User: Here is the target, a VOC family protein from Xanthomonadaceae: MPTNACRLRQVAAPDCAQKQQGRIRPSSEATRLTQQPTPLFDRIDTFILRVADCEAAVAWYAAALGLQASFTDPDERLAVLPLAHGTSLTLWQRKAGEPAPGRDASGPFPIFATPDAAASREELQRRGVRVGDLVESAGVRFFDFRDLDGNRLEACQILED

And here is the starting design, a 63-residue minibinder: MLLELPQEGDAVALVYVLDGEVKLYIFSRDEGKQEEFPYTEESIEKAKEKARKFIEEYKKKNQ

Predicted structure:
Amino acid sequence: MPTNACRLRQVAAPDCAQKQQGRIRPSSEATRLTQQPTPLFDRIDTFILRVADCEAAVAWYAAALGLQASFTDPDERLAVLPLAHGTSLTLWQRKAGEPAPGRDASGPFPIFATPDAAASREELQRRGVRVGDLVESAGVRFFDFRDLDGNRLEACQILED
Amino acid sequence: MLLELPQEGDAVALVYVLDGEVKLYIFSRDEGKQEEFPYTEESIEKAKEKARKFIEEYKKKNQ
Repeated sequence: MPTNACRLRQVAAPDCAQKQQGRIRPSSEATRLTQQPTPLFDRIDTFILRVADCEAAVAWYAAALGLQASFTDPDERLAVLPLAHGTSLTLWQRKAGEPAPGRDASGPFPIFATPDAAASREELQRRGVRVGDLVESAGVRFFDFRDLDGNRLEACQILED
Repeated sequence: MLLELPQEGDAVALVYVLDGEVKLYIFSRDEGKQEEFPYTEESIEKAKEKARKFIEEYKKKNQ
């Protein structure tokens, strides 16, 4: 079952970081009736994907998604693949004897933003990647797919009203 | 488990094992394809031969 995770991002992320750059004074004159705690963290830095072979995964992500490794650690057998605007994926090779994920569909997975989910889906198919159905629900359009190791990935377009 | 990864320029072919199957993934600017085979020595050699041929044909075409 496709998730509504893109819808959650749409609802949960009004541009709180969009500053009102005008001449709105901080209200030092207004009594703070309640101080809301600030979030301890402001963004997810990286999403770790466990892979069977780091070299193979780097090649797959370069071919399928056009992502290039900016950092590798040969001792840990990992590679960092930056995305725009500071978030990254981290491909981290499983240790010997570590079980491959028999994947629980409810486990965490990354969702890529796309301005055009249908076009992205078609391009992934052209690149030889099997893709799920395109689903449109409540202001989003999305589909899922799997990487070389069977890790679930999703691409999501937030539809404009 | 990675079995073979021939490459040439922007073309890549991966032969690997996942979930008890042999997987072949080929990609270039001209085409992309995924195939699966049973996990047998016969299929492994077939997949490796397909991967090598893909890269050899790509190299010849793009000389």

What does the binding site look like?

Advisor: One target helix presents Glu55, Ala56, Ala59, Trp60 and Ala63, and another presents Arg126 and Arg127. Loops add Asp53, Gly128, Arg130, Leu148 and Asp149. The binder lays four strands across this mixed hydrophobic and charged surface. All structures and binding changes here are computational predictions, not observations.

User: What happens if the binder takes Leu2 to Phe and Gln34 to Arg?

Advisor: The pair is predicted to diminish binding sharply. Leu2, on the first strand, rests against target Asp53 and Ala56, while Gln34, on the fourth, grazes target Gly128 and Arg130. The mutant has no reliable pose. A bulky ring or a positive charge near Arg130 could be responsible, but their effects cannot be separated.

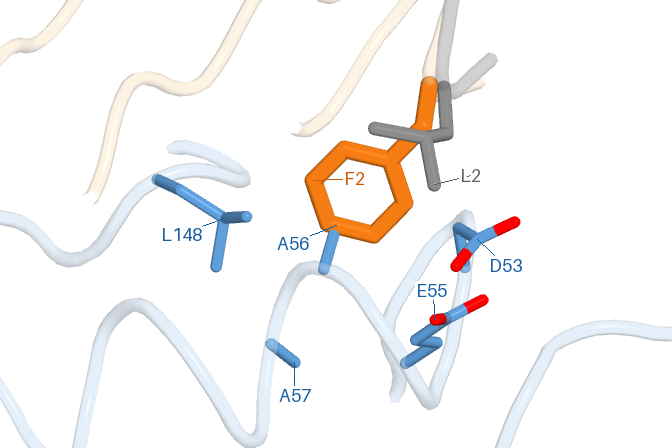
Leu2 to Phe is overlaid on the earlier pose near target Asp53 and Ala56, with the old side chain gray, the new one orange and target residues blue. These views use one predicted model apiece and draw its polar contacts as dashes; the text counts only contacts that most of the models share.

User: How about Leu5 to Gln with Gln34 to Pro?

Advisor: This design underperforms badly in silico. Binder Leu5 lies against target Glu55 and Ala59, and the mutant cannot be placed with confidence. Glutamine makes that contact polar, and proline tends to disrupt strands, so either may contribute.

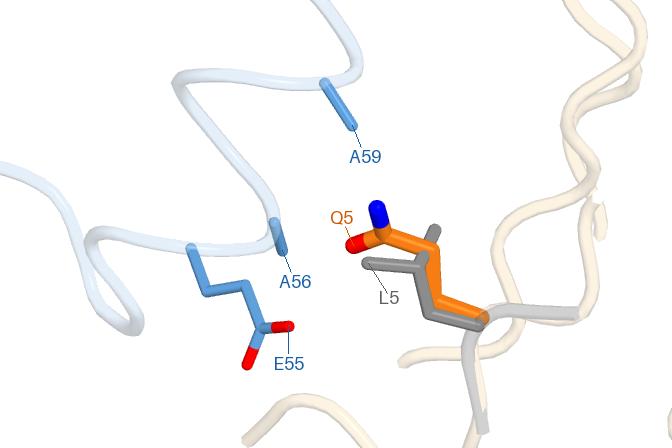
Leu5 to Gln is overlaid on the earlier pose beside target Glu55, Ala56 and Ala59.

User: And Gly32 to Asp alone?

Advisor: It is predicted to destabilize the complex severely. Binder Gly32, on the fourth strand, forms a backbone-to-backbone hydrogen bond with target Arg126. With aspartate, no dependable pose emerges, perhaps because such a close approach leaves no room for a side chain.

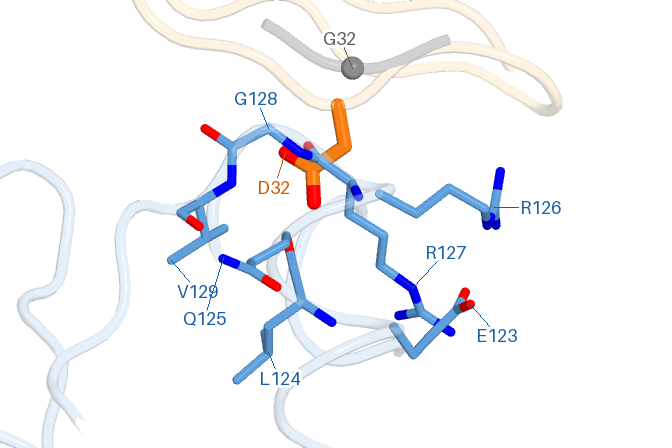
Gly32 to Asp is overlaid on the earlier pose near target Arg126, Arg127 and Gly128.

User: What does Leu14 to Gln do?

Advisor: The mutation is predicted to diminish binding greatly. Binder Leu14 reaches from the second strand to target Ala56 and Trp60, whereas the glutamine design has no trustworthy placement. An amide is probably a poor partner for that hydrophobic patch.

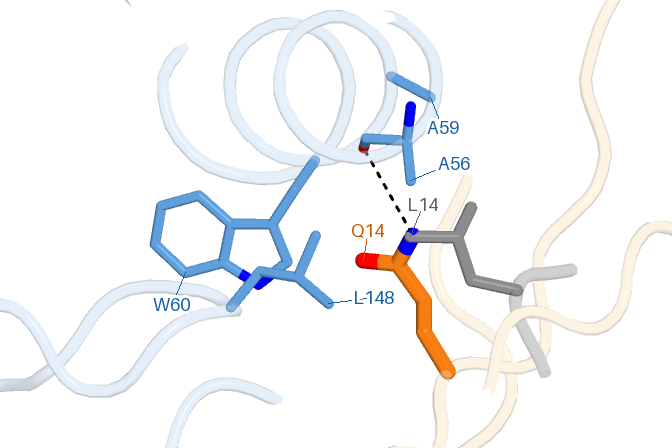
Leu14 to Gln is shown with target Ala56, Ala59, Trp60 and Leu148.

User: What about Glu36 to Asn?

Advisor: It underperforms in silico. Binder Glu36, on the fourth strand, makes a salt bridge with target Arg130, which the shorter, neutral asparagine only brushes. Losing the charge pair is the likely cause, though binder Tyr16 also loses its hydrogen bond to the backbone of target Leu148.

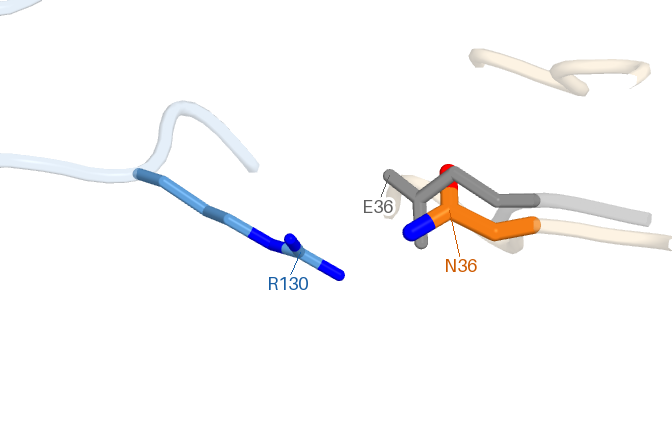
Glu36 to Asn is shown with target Arg130.

User: How does Leu18 to Met fare?

Advisor: It is predicted to destabilize the complex substantially. Binder Leu18, on the second strand, sits against target Asp149. Methionine touches both Asp149 and Leu148, but binder Tyr16 loses its hydrogen bond. Reaching more of the target need not mean a better fit.

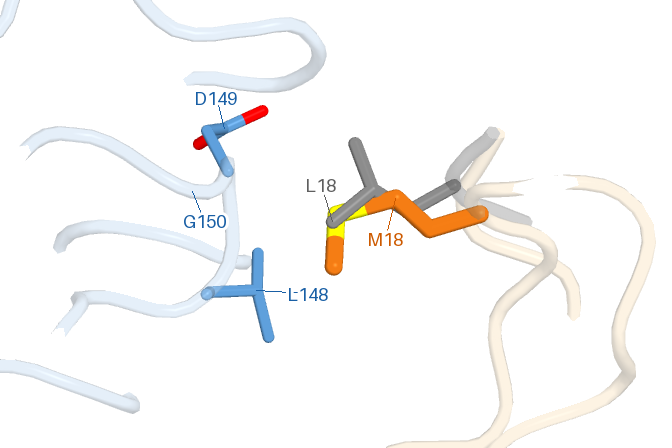
Leu18 to Met is shown with target Leu148, Asp149 and Gly150.

User: Suppose Leu18 to Lys comes with Glu36 to Asp?

Advisor: In silico, that design underperforms by a wide margin. Lysine could in principle pair with target Asp149, and aspartate keeps a negative charge for target Arg130, yet no convincing pose results. Lost leucine packing or the acid's shorter reach might explain it.

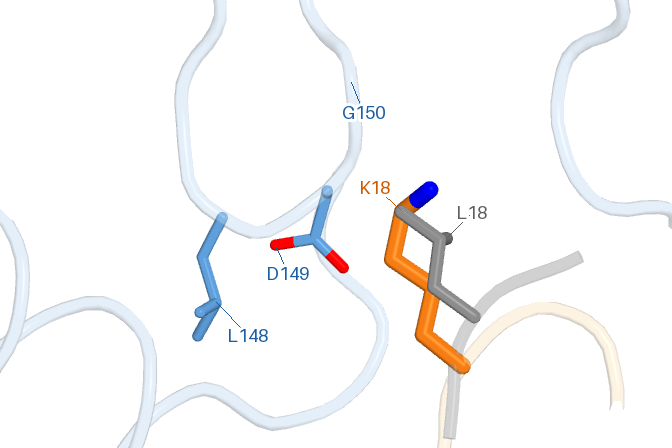
Leu18 to Lys is shown beside target Leu148, Asp149 and Gly150.

User: What comes of Ile26 to His?

Advisor: It is predicted to diminish binding. Binder Ile26, on the third strand, only skims target Arg127. Histidine makes no lasting target contact, and binder Tyr16 again loses its hydrogen bond. The effect may be indirect, since isoleucine favors strand structure more than histidine does.

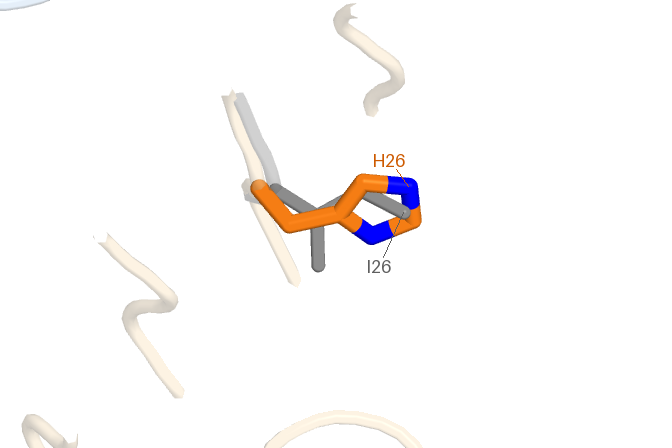
Ile26 to His is shown with no target residue close enough to be drawn.

User: And Gln7 to Lys?

Advisor: This mutation is predicted to boost binding, and its design becomes the current lead. Binder Gln7, on the first strand, grazes target Ala59, while lysine grazes target Glu55. Attraction between opposite charges is plausible, although no salt bridge appears.

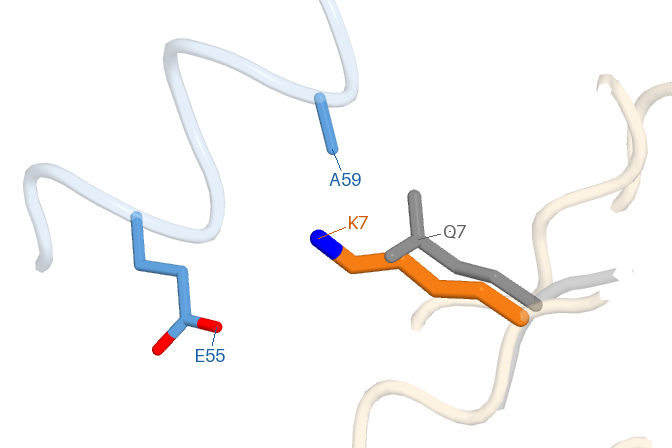
Gln7 to Lys is shown with target Glu55 and Ala59.

User: With Lys7 in place, what does Leu18 to Val do?

Advisor: It underperforms the current lead in silico. Valine still touches target Asp149, and binder Leu2 gains a backbone hydrogen bond to target Asp53 and contact with Glu55. However, binder Tyr16 loses its hydrogen bond. As with methionine, a different shape at position 18 seems to shift the fit.

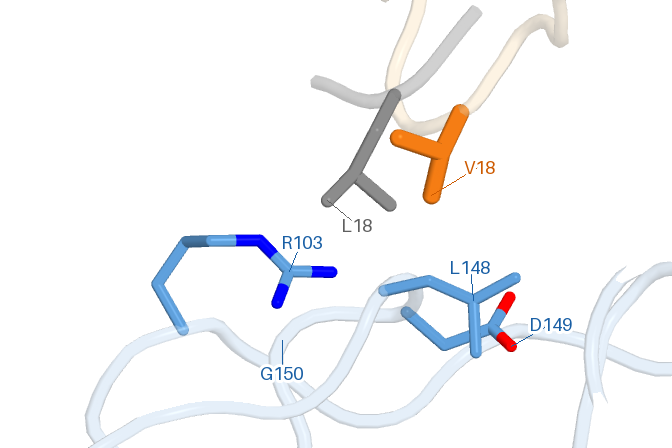
Leu18 to Val is shown with target Arg103, Leu148, Asp149 and Gly150.

User: How about Glu36 to Thr?

Advisor: The change is predicted to destabilize the complex strongly. The salt bridge to target Arg130 disappears, and threonine finds no steady partner. It suits strands, but apparently lacks the charge and length needed here.

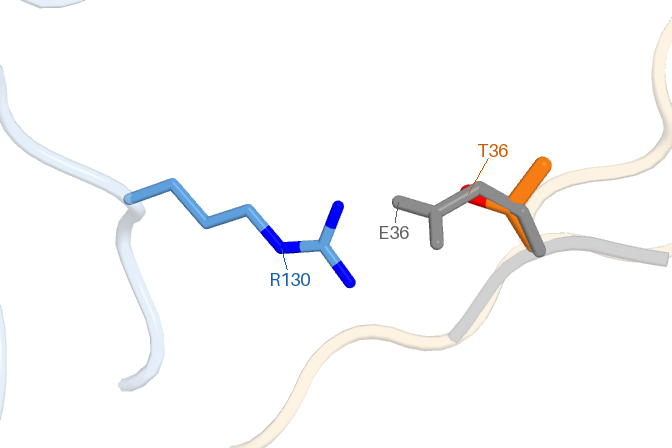
Glu36 to Thr is shown with target Arg130.

User: What if Leu5 to Phe is combined with Tyr16 to Phe?

Advisor: The combination underperforms heavily in silico. It puts a ring where leucine meets target Glu55 and Ala59, and removes the hydroxyl from the tyrosine beside target Leu148. The resulting pose is too uncertain to interpret, and neither mutation can be singled out.

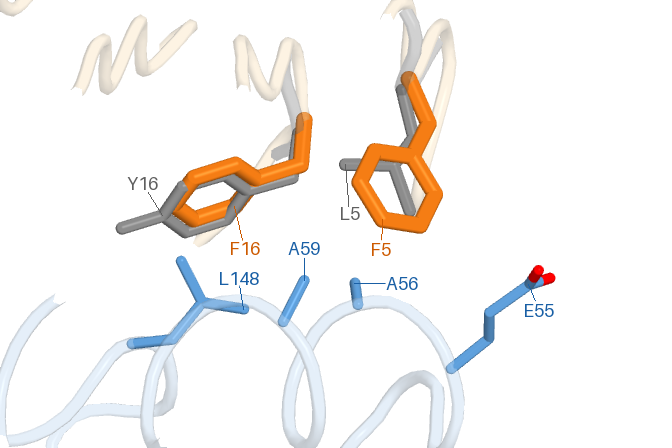
Leu5 to Phe and Tyr16 to Phe are shown with target Glu55, Ala56, Ala59 and Leu148.

User: And Leu18 to Phe with Tyr25 to Val?

Advisor: Together they are predicted to diminish binding steeply, leaving no reliable pose. Binder Tyr25, on the third strand, nestles against target Trp60, Ala63 and Gly128 and hydrogen-bonds to the backbone of Arg127. Valine has neither its ring nor its hydroxyl, but replacing Leu18 beside target Asp149 may also matter.

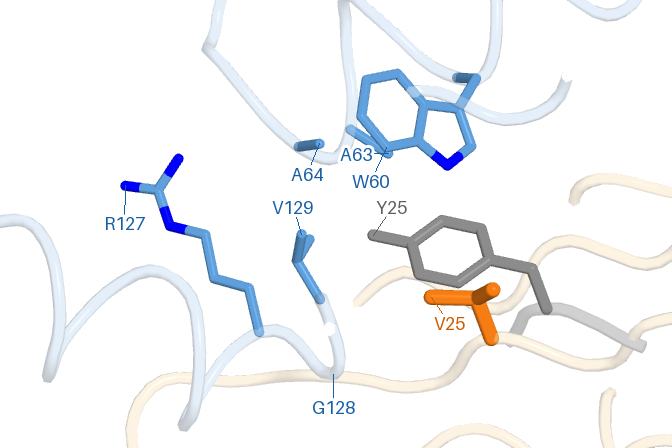
Tyr25 to Val is shown with target Trp60, Ala63, Arg127 and Gly128.

User: What is the result of Glu36 to Ala?

Advisor: The design falls far short in silico, underperforming the current lead. Alanine cannot form the salt bridge to target Arg130, and the binder's placement becomes uncertain, which suggests that this charge pair helps anchor it.

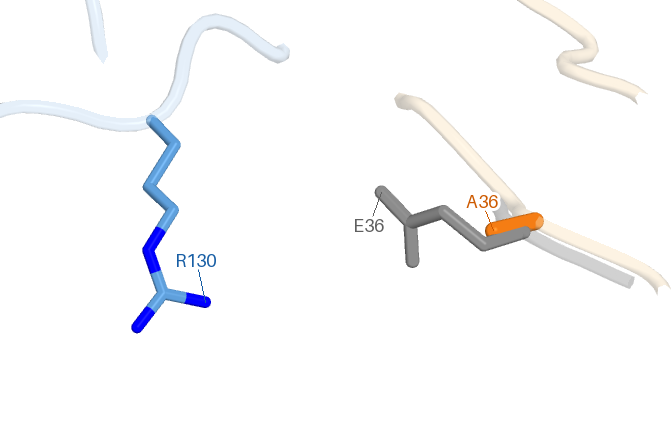
Glu36 to Ala is shown with target Arg130.

User: How do Met1 to Trp and Gly32 to Trp fare together?

Advisor: They are predicted to destabilize the complex severely. In the current lead, Met1 lightly touches target Ala52, and Gly32 skims target Arg126, Arg127 and Gly128. The mutant has no credible pose. Crowding at position 32 would fit the aspartate result, though Trp1 could contribute.

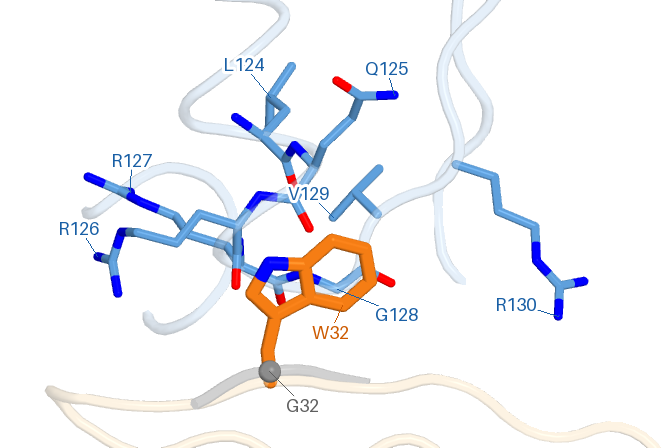
Gly32 to Trp is overlaid on the earlier pose near target Arg126, Arg127 and Gly128.

User: What about Pro6 to Leu with Phe27 to Tyr?

Advisor: This design outperforms in silico and becomes the current lead, keeping Lys7. Neither proline nor leucine at position 6 holds a target contact, and Tyr27 lies against target Ala63 and Arg127 just as phenylalanine does.

The contacts change elsewhere. Binder Val12 now meets target Ala59, binder Glu31 meets target Arg126, and binder Asp30 approaches the like-charged target Glu123. Lost are the packing of binder Leu5 on target Ala59 and binder Gln34 on target Arg130, along with the Tyr16 hydrogen bond, which therefore looks dispensable. Removing proline may regularize the first strand, but neither mutation can take the credit alone.

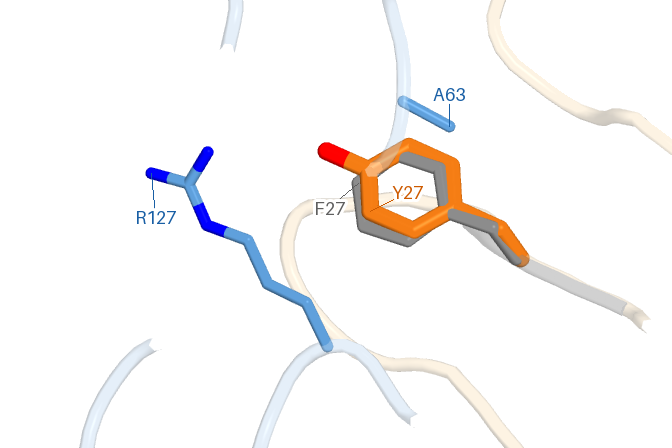
Phe27 to Tyr is shown with target Ala63 and Arg127.

User: On that design, what does Val12 to Ile do?

Advisor: Predicted binding is essentially unchanged, so the current lead keeps valine. Binder Val12, on the second strand, touches target Ala59, and isoleucine extends to Ala63 as well. The extra carbon seems to fit without adding benefit.

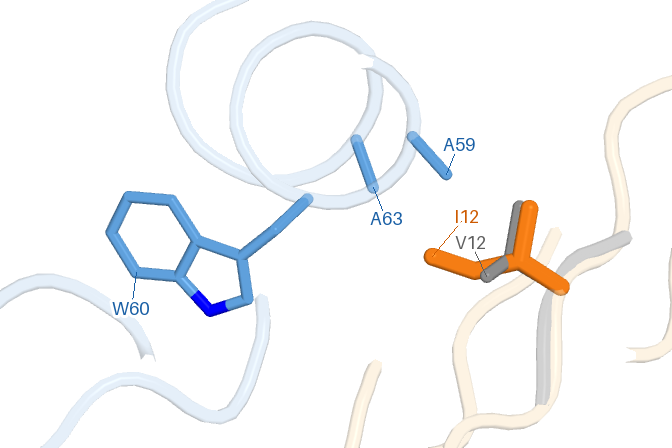
Val12 to Ile is shown with target Ala59, Trp60 and Ala63.

User: And Glu36 to Lys?

Advisor: Reversing the charge is predicted to diminish binding. Lysine holds no target contact in place of the salt bridge, and binder Gln34 loses a backbone hydrogen bond to target Arg130. As with the neutral replacements, the missing charge pair is the likely reason.

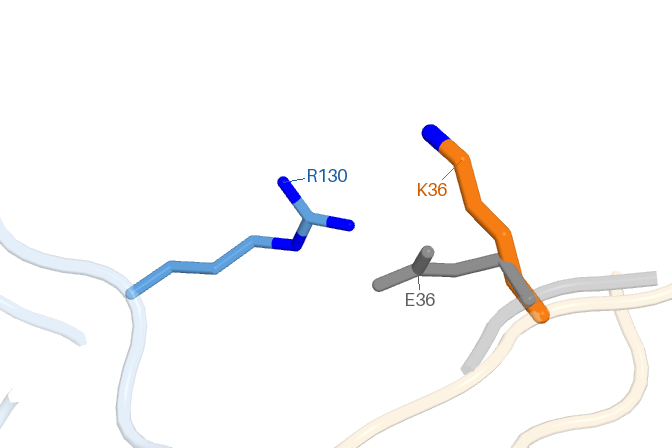
Glu36 to Lys is shown with target Arg130.

User: How does Leu18 to Met behave in the current lead?

Advisor: It underperforms in silico, though by less than in the starting design. Leucine touches target Asp149, and methionine adds Gly150. The contacts do not explain the decline.

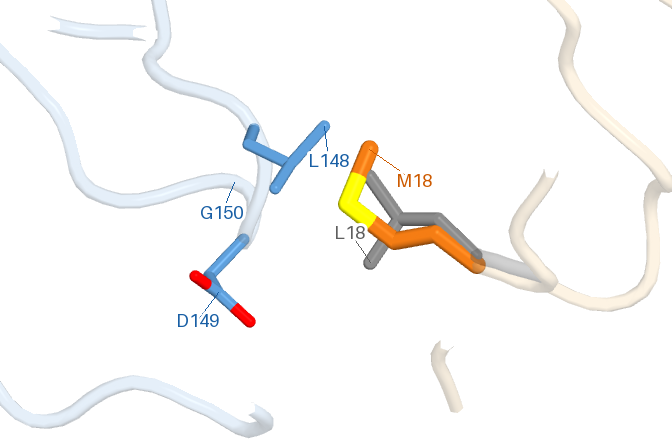
Leu18 to Met is shown in the updated binder with target Leu148, Asp149 and Gly150.

User: Which design is best overall?

Advisor: It is the one carrying Pro6 to Leu, Gln7 to Lys and Phe27 to Tyr. It far outperforms the starting design in silico, with a confidently modelled interface.

Its sequence is: MLLELLKEGDAVALVYVLDGEVKLYIYSRDEGKQEEFPYTEESIEKAKEKARKFIEEYKKKNQ

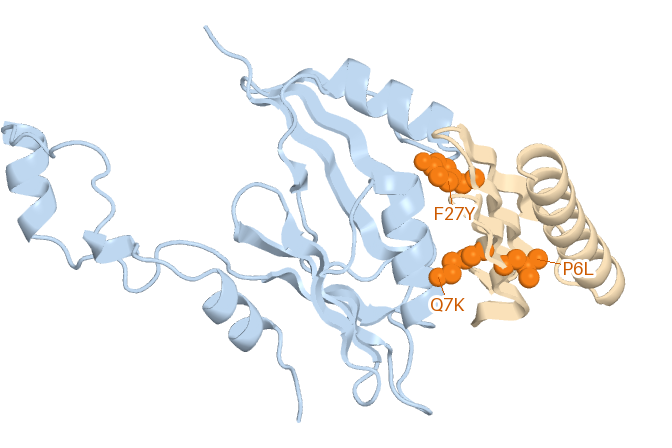
The final complex has the target in pale blue, the binder in pale orange and the side chains that differ from the start as orange spheres.

User: So what does this target want from a binder?

Advisor: The predictions favor hydrophobic side chains along the target's alanine-rich helix: Leu2 and Leu5 near Ala56 and Glu55, valine or isoleucine at position 12 over Ala59, and Leu14 against Ala56 and Trp60. Binder Tyr25 and Tyr27 supply rings around target Ala63 and Arg127, while binder Tyr16 and Leu18 cover target Leu148 and Asp149. Of these, only positions 12, 14 and 18 are tested singly.

On the fourth strand, the predictions favor Gly32, whose backbone bonds to target Arg126 and Gly128, and Glu36, paired with target Arg130. Binder Glu31 adds a salt bridge to target Arg126, and Gln34 a backbone bond to target Arg130. At the edge, they favor Lys7 near target Glu55, and Leu6 together with Tyr27.

They argue against a polar residue at position 14, a side chain at 32, histidine at 26, and replacing Leu18 or Glu36, even when the substitute touches more of the target.